# Designing a minibinder against a bacterial oxidoreductase

The target is a bacterial deazaflavin-dependent oxidoreductase of the nitroreductase family.

Target sequence: MNTHRFVKPIMQGLTKLHTLLYNKYGGRFLGTLFGNPICMITTVGRKSGSLRTIPLLTIPYEDDYILVASSGGSPEHPAWYYNLIHQPRIEMTVNSNTFTADARQLSDEEKDSLWPFIIEACSFYEEYRKKTSRNIPVFICSPIS

Starting binder sequence: MKFIENMTKEEIIERIKAMSFLLNEQLLKIKKAIGKDKDETRDRQDLVELITFEIDELIKRLQ

A model of the two together, with the target as the first chain:
Amino acid sequence: MNTHRFVKPIMQGLTKLHTLLYNKYGGRFLGTLFGNPICMITTVGRKSGSLRTIPLLTIPYEDDYILVASSGGSPEHPAWYYNLIHQPRIEMTVNSNTFTADARQLSDEEKDSLWPFIIEACSFYEEYRKKTSRNIPVFICSPIS
Amino acid sequence: MKFIENMTKEEIIERIKAMSFLLNEQLLKIKKAIGKDKDETRDRQDLVELITFEIDELIKRLQ
């Protein structure tokens, strides 16, 4: 018996279930984390010059979008941090809307002022800050178009 | 979290399943990049940790 014949239909069935859950609950269940959107950002790779697209949590703030470079316990910042510093004009997709944005790194004073809002929106960052000595960069991304 | 606070038990379970599918998608992309694209693996860690943290919070609310 050739078992490979049956694996593909089973995998396609699991994909349909995932899509049905996404359509039933929309972005609330699959396109969000802690009620905040999962966005896609497209940056210019600092070393390669190639476009790189990654999913991140964003926290909407007024007409802008906050990104927090929490980096999973690494002693270094994530690569997308360096890509944003290299080319701060990026493409963002939020809730199926794609636009160009300018990313600006917050000063330590601005970050401290916004931190209560950030942890209220996503309590993970409260716990994360306790576990790391790294100064966590925060960006605000302002749509241009 | 406002969206999570009003969820029924059934919605919490469906949310855990959905977050588990999303987590698996990220882990598969990380697996493909291991040894080939260190930036890809590192940049996906943020979302993996956030998904894991939400799953833990959802489980606590079932109890």

All structures and outcomes here are computed rather than measured, with each effect judged by comparing predicted interfaces.

## Round 1: Arg44 to Ile, Glu49 to His

The starting design is our first reference. In its second helix, Arg44 grazes target Thr53 and Pro55, while Glu49 rests against target Gly72 and Phe124. Compared with the reference, the two mutations are predicted to reduce affinity.

Ile44 has no lasting contact. His49 keeps both partners and adds a backbone hydrogen bond with Gly72, so an extra bond does not guarantee a better design.

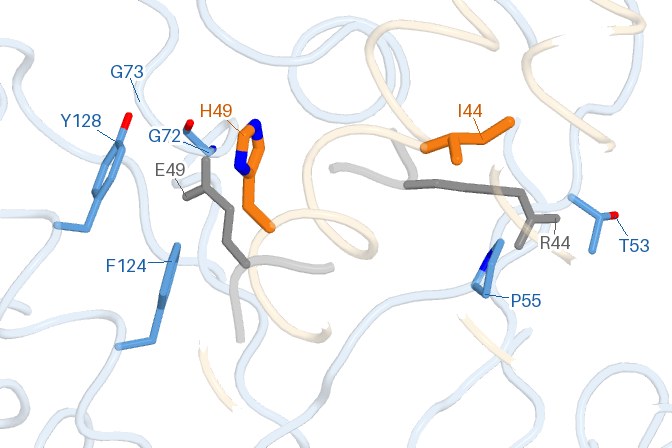
Glu49 to His and Arg44 to Ile, with old side chains gray, new ones orange, and target residues, including Thr53, Pro55, Gly72 and Phe124, blue. Dashes in these pictures mark polar contacts in a single prediction; the text follows the consensus of the predictions, so the two can differ.

## Round 2: Arg42 to Met, Leu50 to Ile

In the same helix, Arg42 forms a salt bridge with target Glu76, and Leu50 contacts target Leu57 and Phe124. Should both be mutated, recognition is expected to continue essentially unaltered.

The salt bridge disappears, while Ile50 also reaches target Leu33, Phe34 and Tyr125. Loss and gain may cancel, and the reference stays.

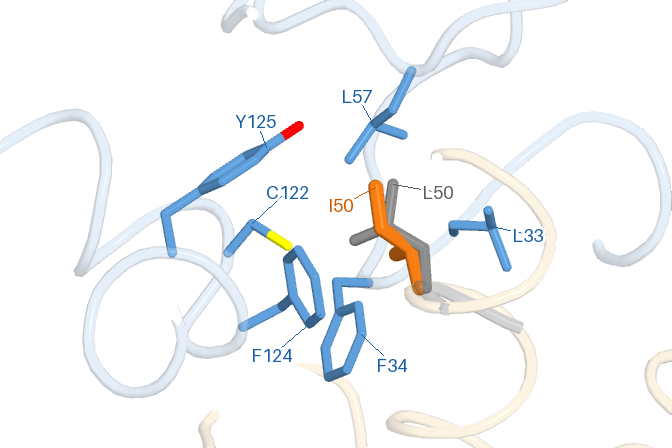
Leu50 to Ile among target Leu33, Phe34, Leu57, Phe124 and Tyr125.

## Round 3: Asp39 to Lys, Glu49 to Met

Asp39, early in helix 2, touches target Ala79, and Glu49 meets target Gly72 and Phe124. For this variant, predicted binding strength shrinks.

Both replacements keep those partners, so contacts do not explain the result. Removing two negative charges and adding a positive one may be unfavorable.

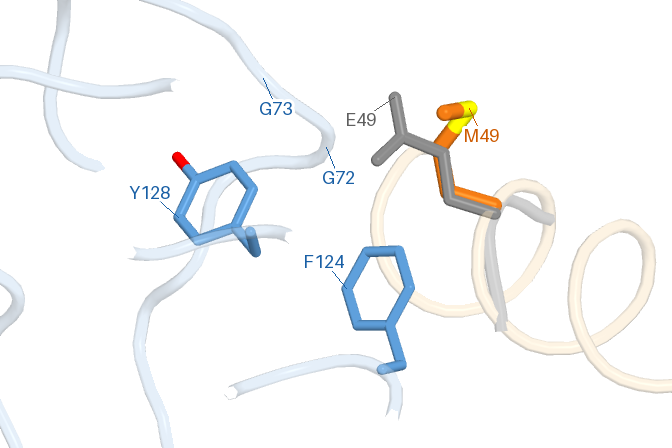
Glu49 to Met near target Gly72, Gly73, Phe124 and Tyr128.

## Round 4: Phe3 to Tyr, Met19 to Gln

Phe3, in the binder's opening loop, lies against target Gly35, and Met19, in helix 1, against target Leu30. Built from the reference, the variant is modelled as neither stronger nor weaker.

Tyr3 adds contact with target Phe34, and Gln19 trades hydrophobic packing for a hydrogen bond to the target's Thr32 backbone. The exchange seems even, and neither mutation is kept.

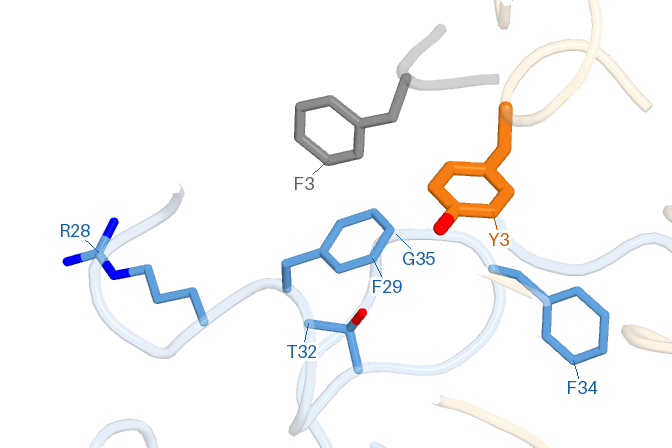
Phe3 to Tyr near target Phe34 and Gly35.

## Round 5: Arg42 to Pro, Phe53 to Leu

Binder Arg42 pairs with target Glu76, while Phe53, further along helix 2, spans target Phe34, Ser123, Phe124 and Glu127. If these mutations are introduced, the predicted verdict for binding is severe impairment.

Leu53 retains only Phe34 and Phe124. The Pro42 backbone hydrogen-bonds to target Ser71, but salt bridges to target Glu76 and Arg52 vanish. Proline may also strain the helix, though neither mutation can be blamed alone.

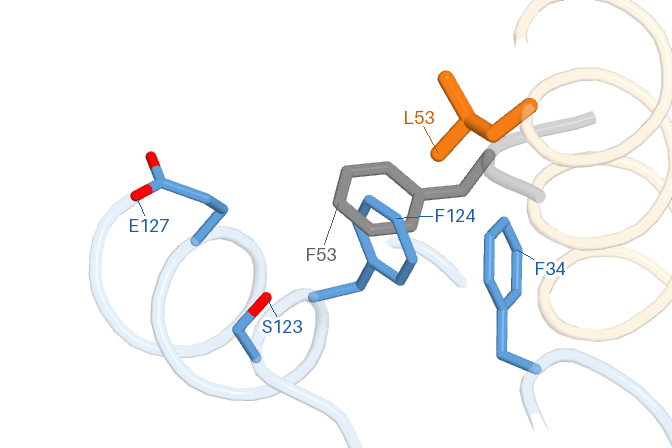
Phe53 to Leu beside target Phe34, Ser123, Phe124 and Glu127.

## Round 6: Arg15 to Gln, Asp46 to Asn

Arg15, in helix 1, hydrogen-bonds to the target backbone at Phe29 and Thr32. Asp46, in helix 2, bonds to target Ser70, Ser71 and Gly72. In the modelled complex, the variant binds about as favorably as the reference.

The binder shifts, Gln15 keeps only the Thr32 bond, and Asn46 simply rests on Ser71. Perhaps aspartate's hydrogen bonds barely repay the cost of taking its charge out of water.

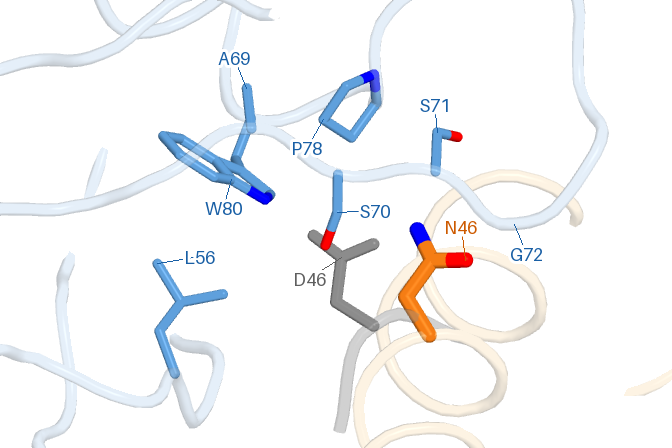
Asp46 to Asn beside target Ser70, Ser71 and Gly72.

## Round 7: Glu14 to Val, Asp43 to His

Glu14, in helix 1, brushes target Leu21, Lys24 and Tyr25. Asp43, in helix 2, touches target Ile54 and hydrogen-bonds to the backbone of target Ala79 and Trp80. The pair is predicted to lower affinity relative to the reference.

Val14 makes no stable contact. In a shifted pose, His43 bonds instead to the target's Pro55 backbone. A small carboxylate probably suits the backbone amides at the start of the Ala79 helix better than a bulky ring does.

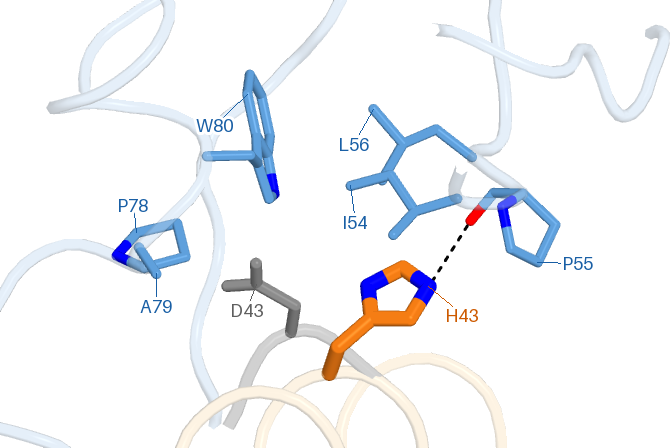
Asp43 to His among target Ile54, Pro55, Leu56, Ala79 and Trp80.

## Round 8: Met19 to Gln, Asp46 to Gly

Binder Met19 contacts target Leu30, and Asp46 bonds to target Ser70 through Gly72. Should both mutations be made, recognition is expected to improve. This variant becomes the reference.

Gly46 has no persistent contact, but the binder resettles, with new hydrogen bonds from Gln19 and Arg15 to target Thr32 and from Glu49 to target Gly72. Gln19 belonged to a neutral pair in round 4, which suggests, without proving, that removing Asp46's bulk and charge helps.

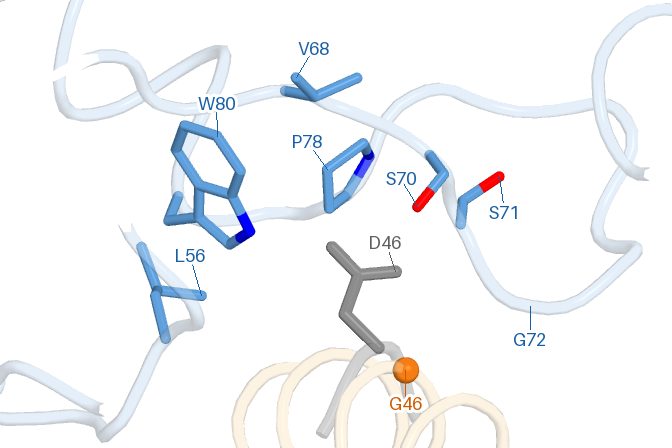
Asp46 to Gly near target Leu56, Ser70, Ser71 and Gly72.

## Round 9: Phe21 to Leu, Glu25 to Gln

Neither of these helix 1 residues consistently touches the target in the new reference. For the variant, computed binding strength persists.

The replacements make no steady contacts either, which likely explains the tolerance.

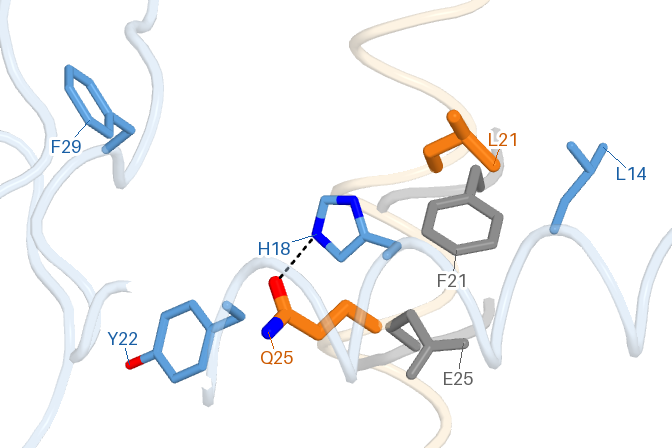
Phe21 to Leu and Glu25 to Gln, with target Leu14, His18, Tyr22 and Phe29.

## Round 10: Lys2 to Ile, Phe3 to Trp

In the opening loop, Lys2 forms a salt bridge with target Glu120, and Phe3 covers target Phe34 and Gly35. The resulting variant is predicted to be neither a stronger nor a weaker binder.

Ile2 loses the bridge and Trp3 keeps only Gly35, suggesting that the lost contacts contribute little in this pose.

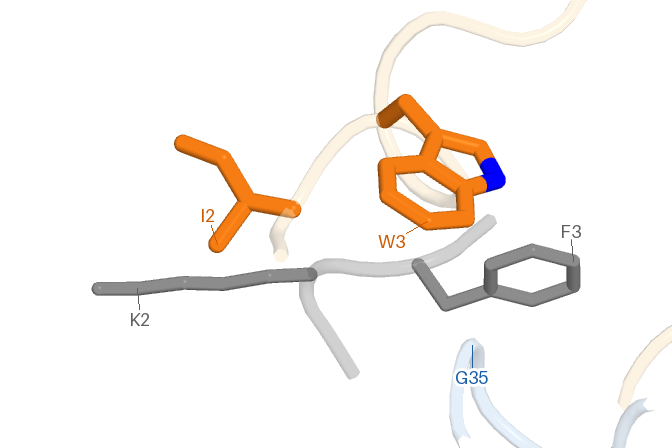
Phe3 to Trp and Lys2 to Ile with target Gly35, the old binder overlaid on the new pose.

## Round 11: Met1 to Leu, Glu40 to Ile

The binder's terminal Met1 leans on target Phe34, while Glu40, in helix 2, skims target Arg52. If both mutations are introduced, the computed verdict for binding is no real change.

Leu1 and Ile40 reproduce those contacts, with leucine plausibly supplying the same kind of hydrophobic surface as methionine.

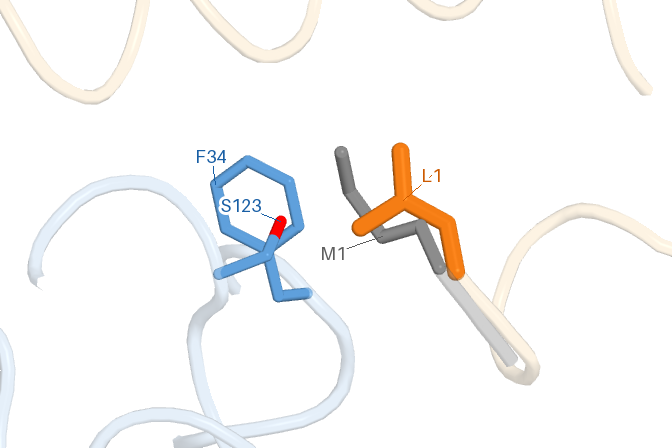
Met1 to Leu near target Phe34 and Ser123.

## Round 12: Leu47 to Phe, Phe53 to Asp

Leu47, midway along helix 2, touches target Pro55 and Leu56. Binder Phe53 lies across target Phe34, Ser123, Phe124 and Glu127. In the modelled complex, the variant binds more favorably than the reference, and so replaces it.

Phe47 extends its reach to target Leu33 and Ile38, while Asp53 keeps Phe124 and hydrogen-bonds to target Tyr128. The pose moves, bringing the opening loop against target Tyr25, Arg28 and Phe29. Fuller hydrophobic packing and the new polar bond may both contribute.

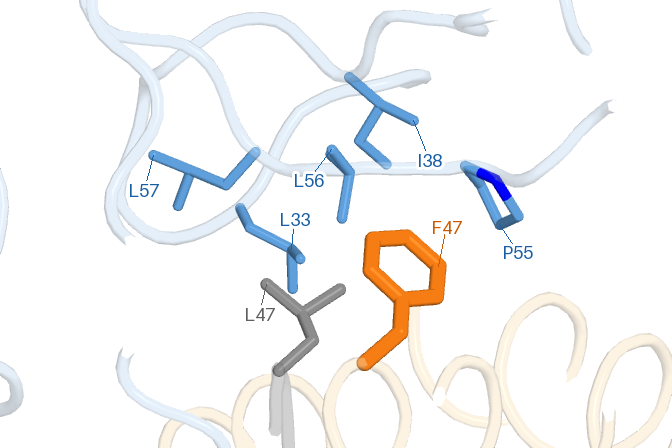
Leu47 to Phe among target Leu33, Ile38, Pro55, Leu56 and Leu57.

## Round 13: Glu40 to Val, Arg42 to Asn

Binder Glu40 only just reaches target Arg52, whereas Arg42 pairs with target Glu76. Compared with the new reference, these mutations are predicted to reduce affinity.

Val40 remains peripheral, and Asn42 gives up the salt bridge for a bond to the target's Ala79 backbone. Since losing that bridge was tolerated in round 2, distant losses may matter too, including the bridge from binder Glu11 to target Lys24.

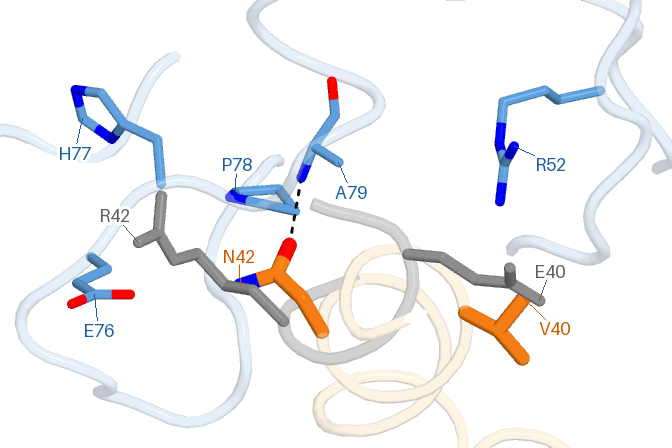
Arg42 to Asn and Glu40 to Val near target Arg52, Glu76, Pro78 and Ala79.

## Round 14: Phe3 to Thr, Asp53 to Tyr

Binder Phe3 now contacts target Arg28, Phe34 and Gly35, and Asp53 bonds to target Tyr128. Should both be replaced, recognition is expected to deteriorate.

Thr3 disengages, and other opening loop contacts go as the pose shifts. Tyr53 meets target Phe34, Phe124 and Glu127 but loses the Tyr128 bond. Either loss could account for the decline.

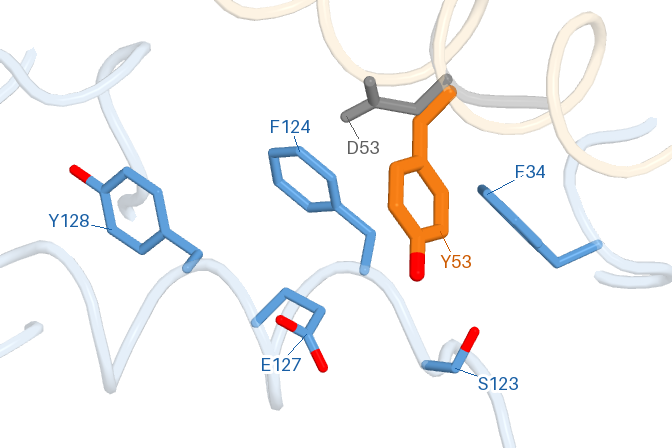
Asp53 to Tyr beside target Phe34, Phe124, Glu127 and Tyr128.

## Round 15: Lys2 to His, Asp39 to Ile

Binder Lys2 has no regular partner in this reference, and Asp39 touches target Ala79. For this variant, modelled binding strength falls.

His2 grazes target Glu120, while Ile39 keeps Ala79 and adds target Arg52. That nearby positive charge may favor an acid at binder position 39, which would also fit round 3.

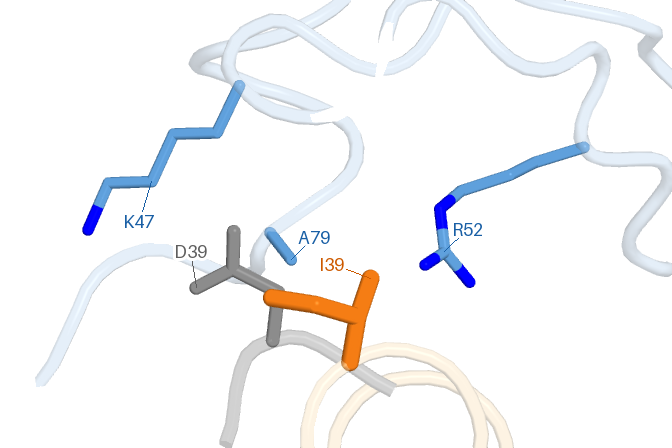
Asp39 to Ile near target Lys47, Arg52 and Ala79.

## Round 16: Phe3 to Met, Phe47 to Ala

Binder Phe3 sits on target Arg28, Phe34 and Gly35, and Phe47 on target Leu33, Ile38, Pro55 and Leu56. Built from the reference, this variant is predicted to be by far the weaker binder.

Its placement is too uncertain for contacts to be read. Alanine probably leaves the hydrophobic patch unfilled, although losing the Phe3 ring may contribute.

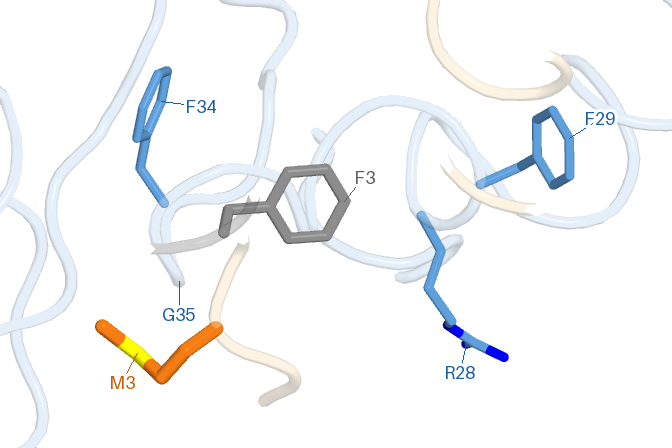
Phe3 to Met, with target Arg28, Phe29, Phe34 and Gly35.

## Round 17: Glu40 to Asp, Glu54 to Ile

Binder Glu40 brushes target Arg52. Glu54, later in helix 2, rests on target Phe34 and hydrogen-bonds to its backbone. If both mutations are introduced, the predicted verdict for binding is impairment.

Asp40 stays marginal, while Ile54 meets target Phe124 in an altered pose. Isoleucine's side chain cannot hydrogen-bond, so an anchor is probably lost.

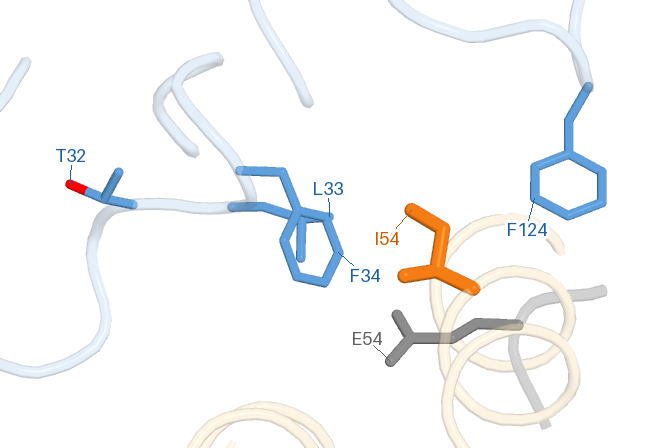
Glu54 to Ile near target Thr32, Leu33, Phe34 and Phe124.

## Round 18: Glu14 to Lys, Phe47 to Met

Binder Glu14 now lies against target Leu17 and Phe29, and Phe47 against target Leu33, Ile38, Pro55 and Leu56. In the modelled complex, the variant binds less favorably than the reference.

Lys14 loses both partners, Met47 no longer reaches Ile38, and several opening loop contacts disappear. Methionine may fill the patch less well than a ring, but the charge reversal could also be responsible.

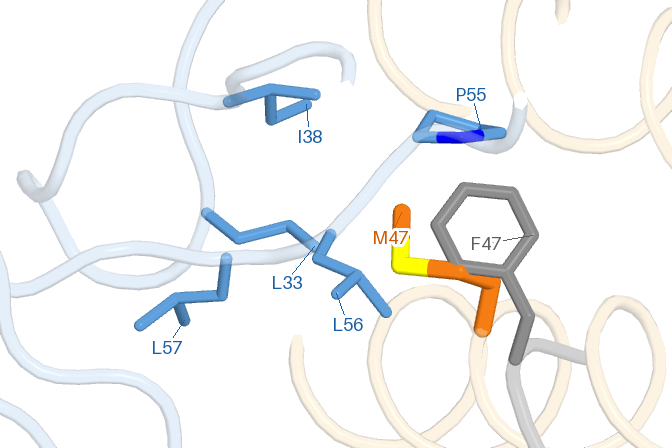
Phe47 to Met among target Leu33, Ile38, Pro55 and Leu56.

## What this target wants from a binder

The best design comes from round 12 and carries Met19 to Gln, Asp46 to Gly, Leu47 to Phe and Phe53 to Asp. It is predicted to bind far better than the start, through a confidently modelled interface.

Final sequence: MKFIENMTKEEIIERIKAQSFLLNEQLLKIKKAIGKDKDETRDRQGFVELITDEIDELIKRLQ

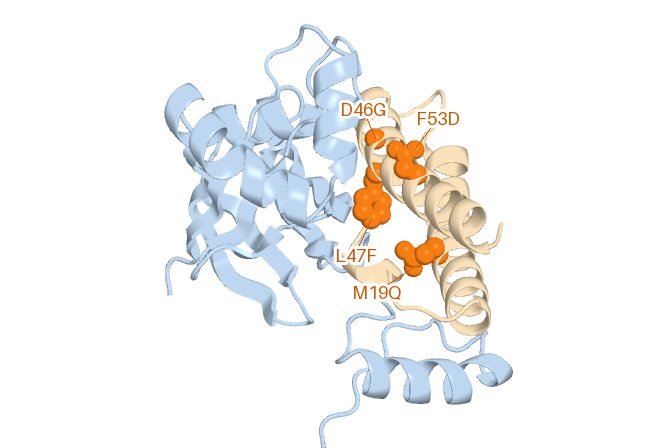
The final complex, with the target pale blue, the binder pale orange and side chains that differ from the start as orange spheres.

Because mutations came in pairs, preferences at single positions remain inferences. The predictions favor a hydrophobic center on binder helix 2: a large aromatic at 47, supported by Leu50 and Ile51, around target Leu33. They also favor a minimal residue at binder position 46.

Polar binder residues surround this center. Asp43 and Glu54 bond to the target backbone, Asp53 bonds to target Tyr128, and Asp37 and Arg42 pair with target Arg52 and Glu76, respectively. Elsewhere, the favored binder has an aromatic at 3, Glu11 facing target Lys24, and hydrogen-bonding side chains at 15 and 19 facing target Thr32.

The predictions argue against shrinking binder residue 47, placing proline at 42, or replacing the acids at 14, 39, 43, 49 and 54. Binder positions 1, 21 and 25 appear to tolerate the conservative changes tried.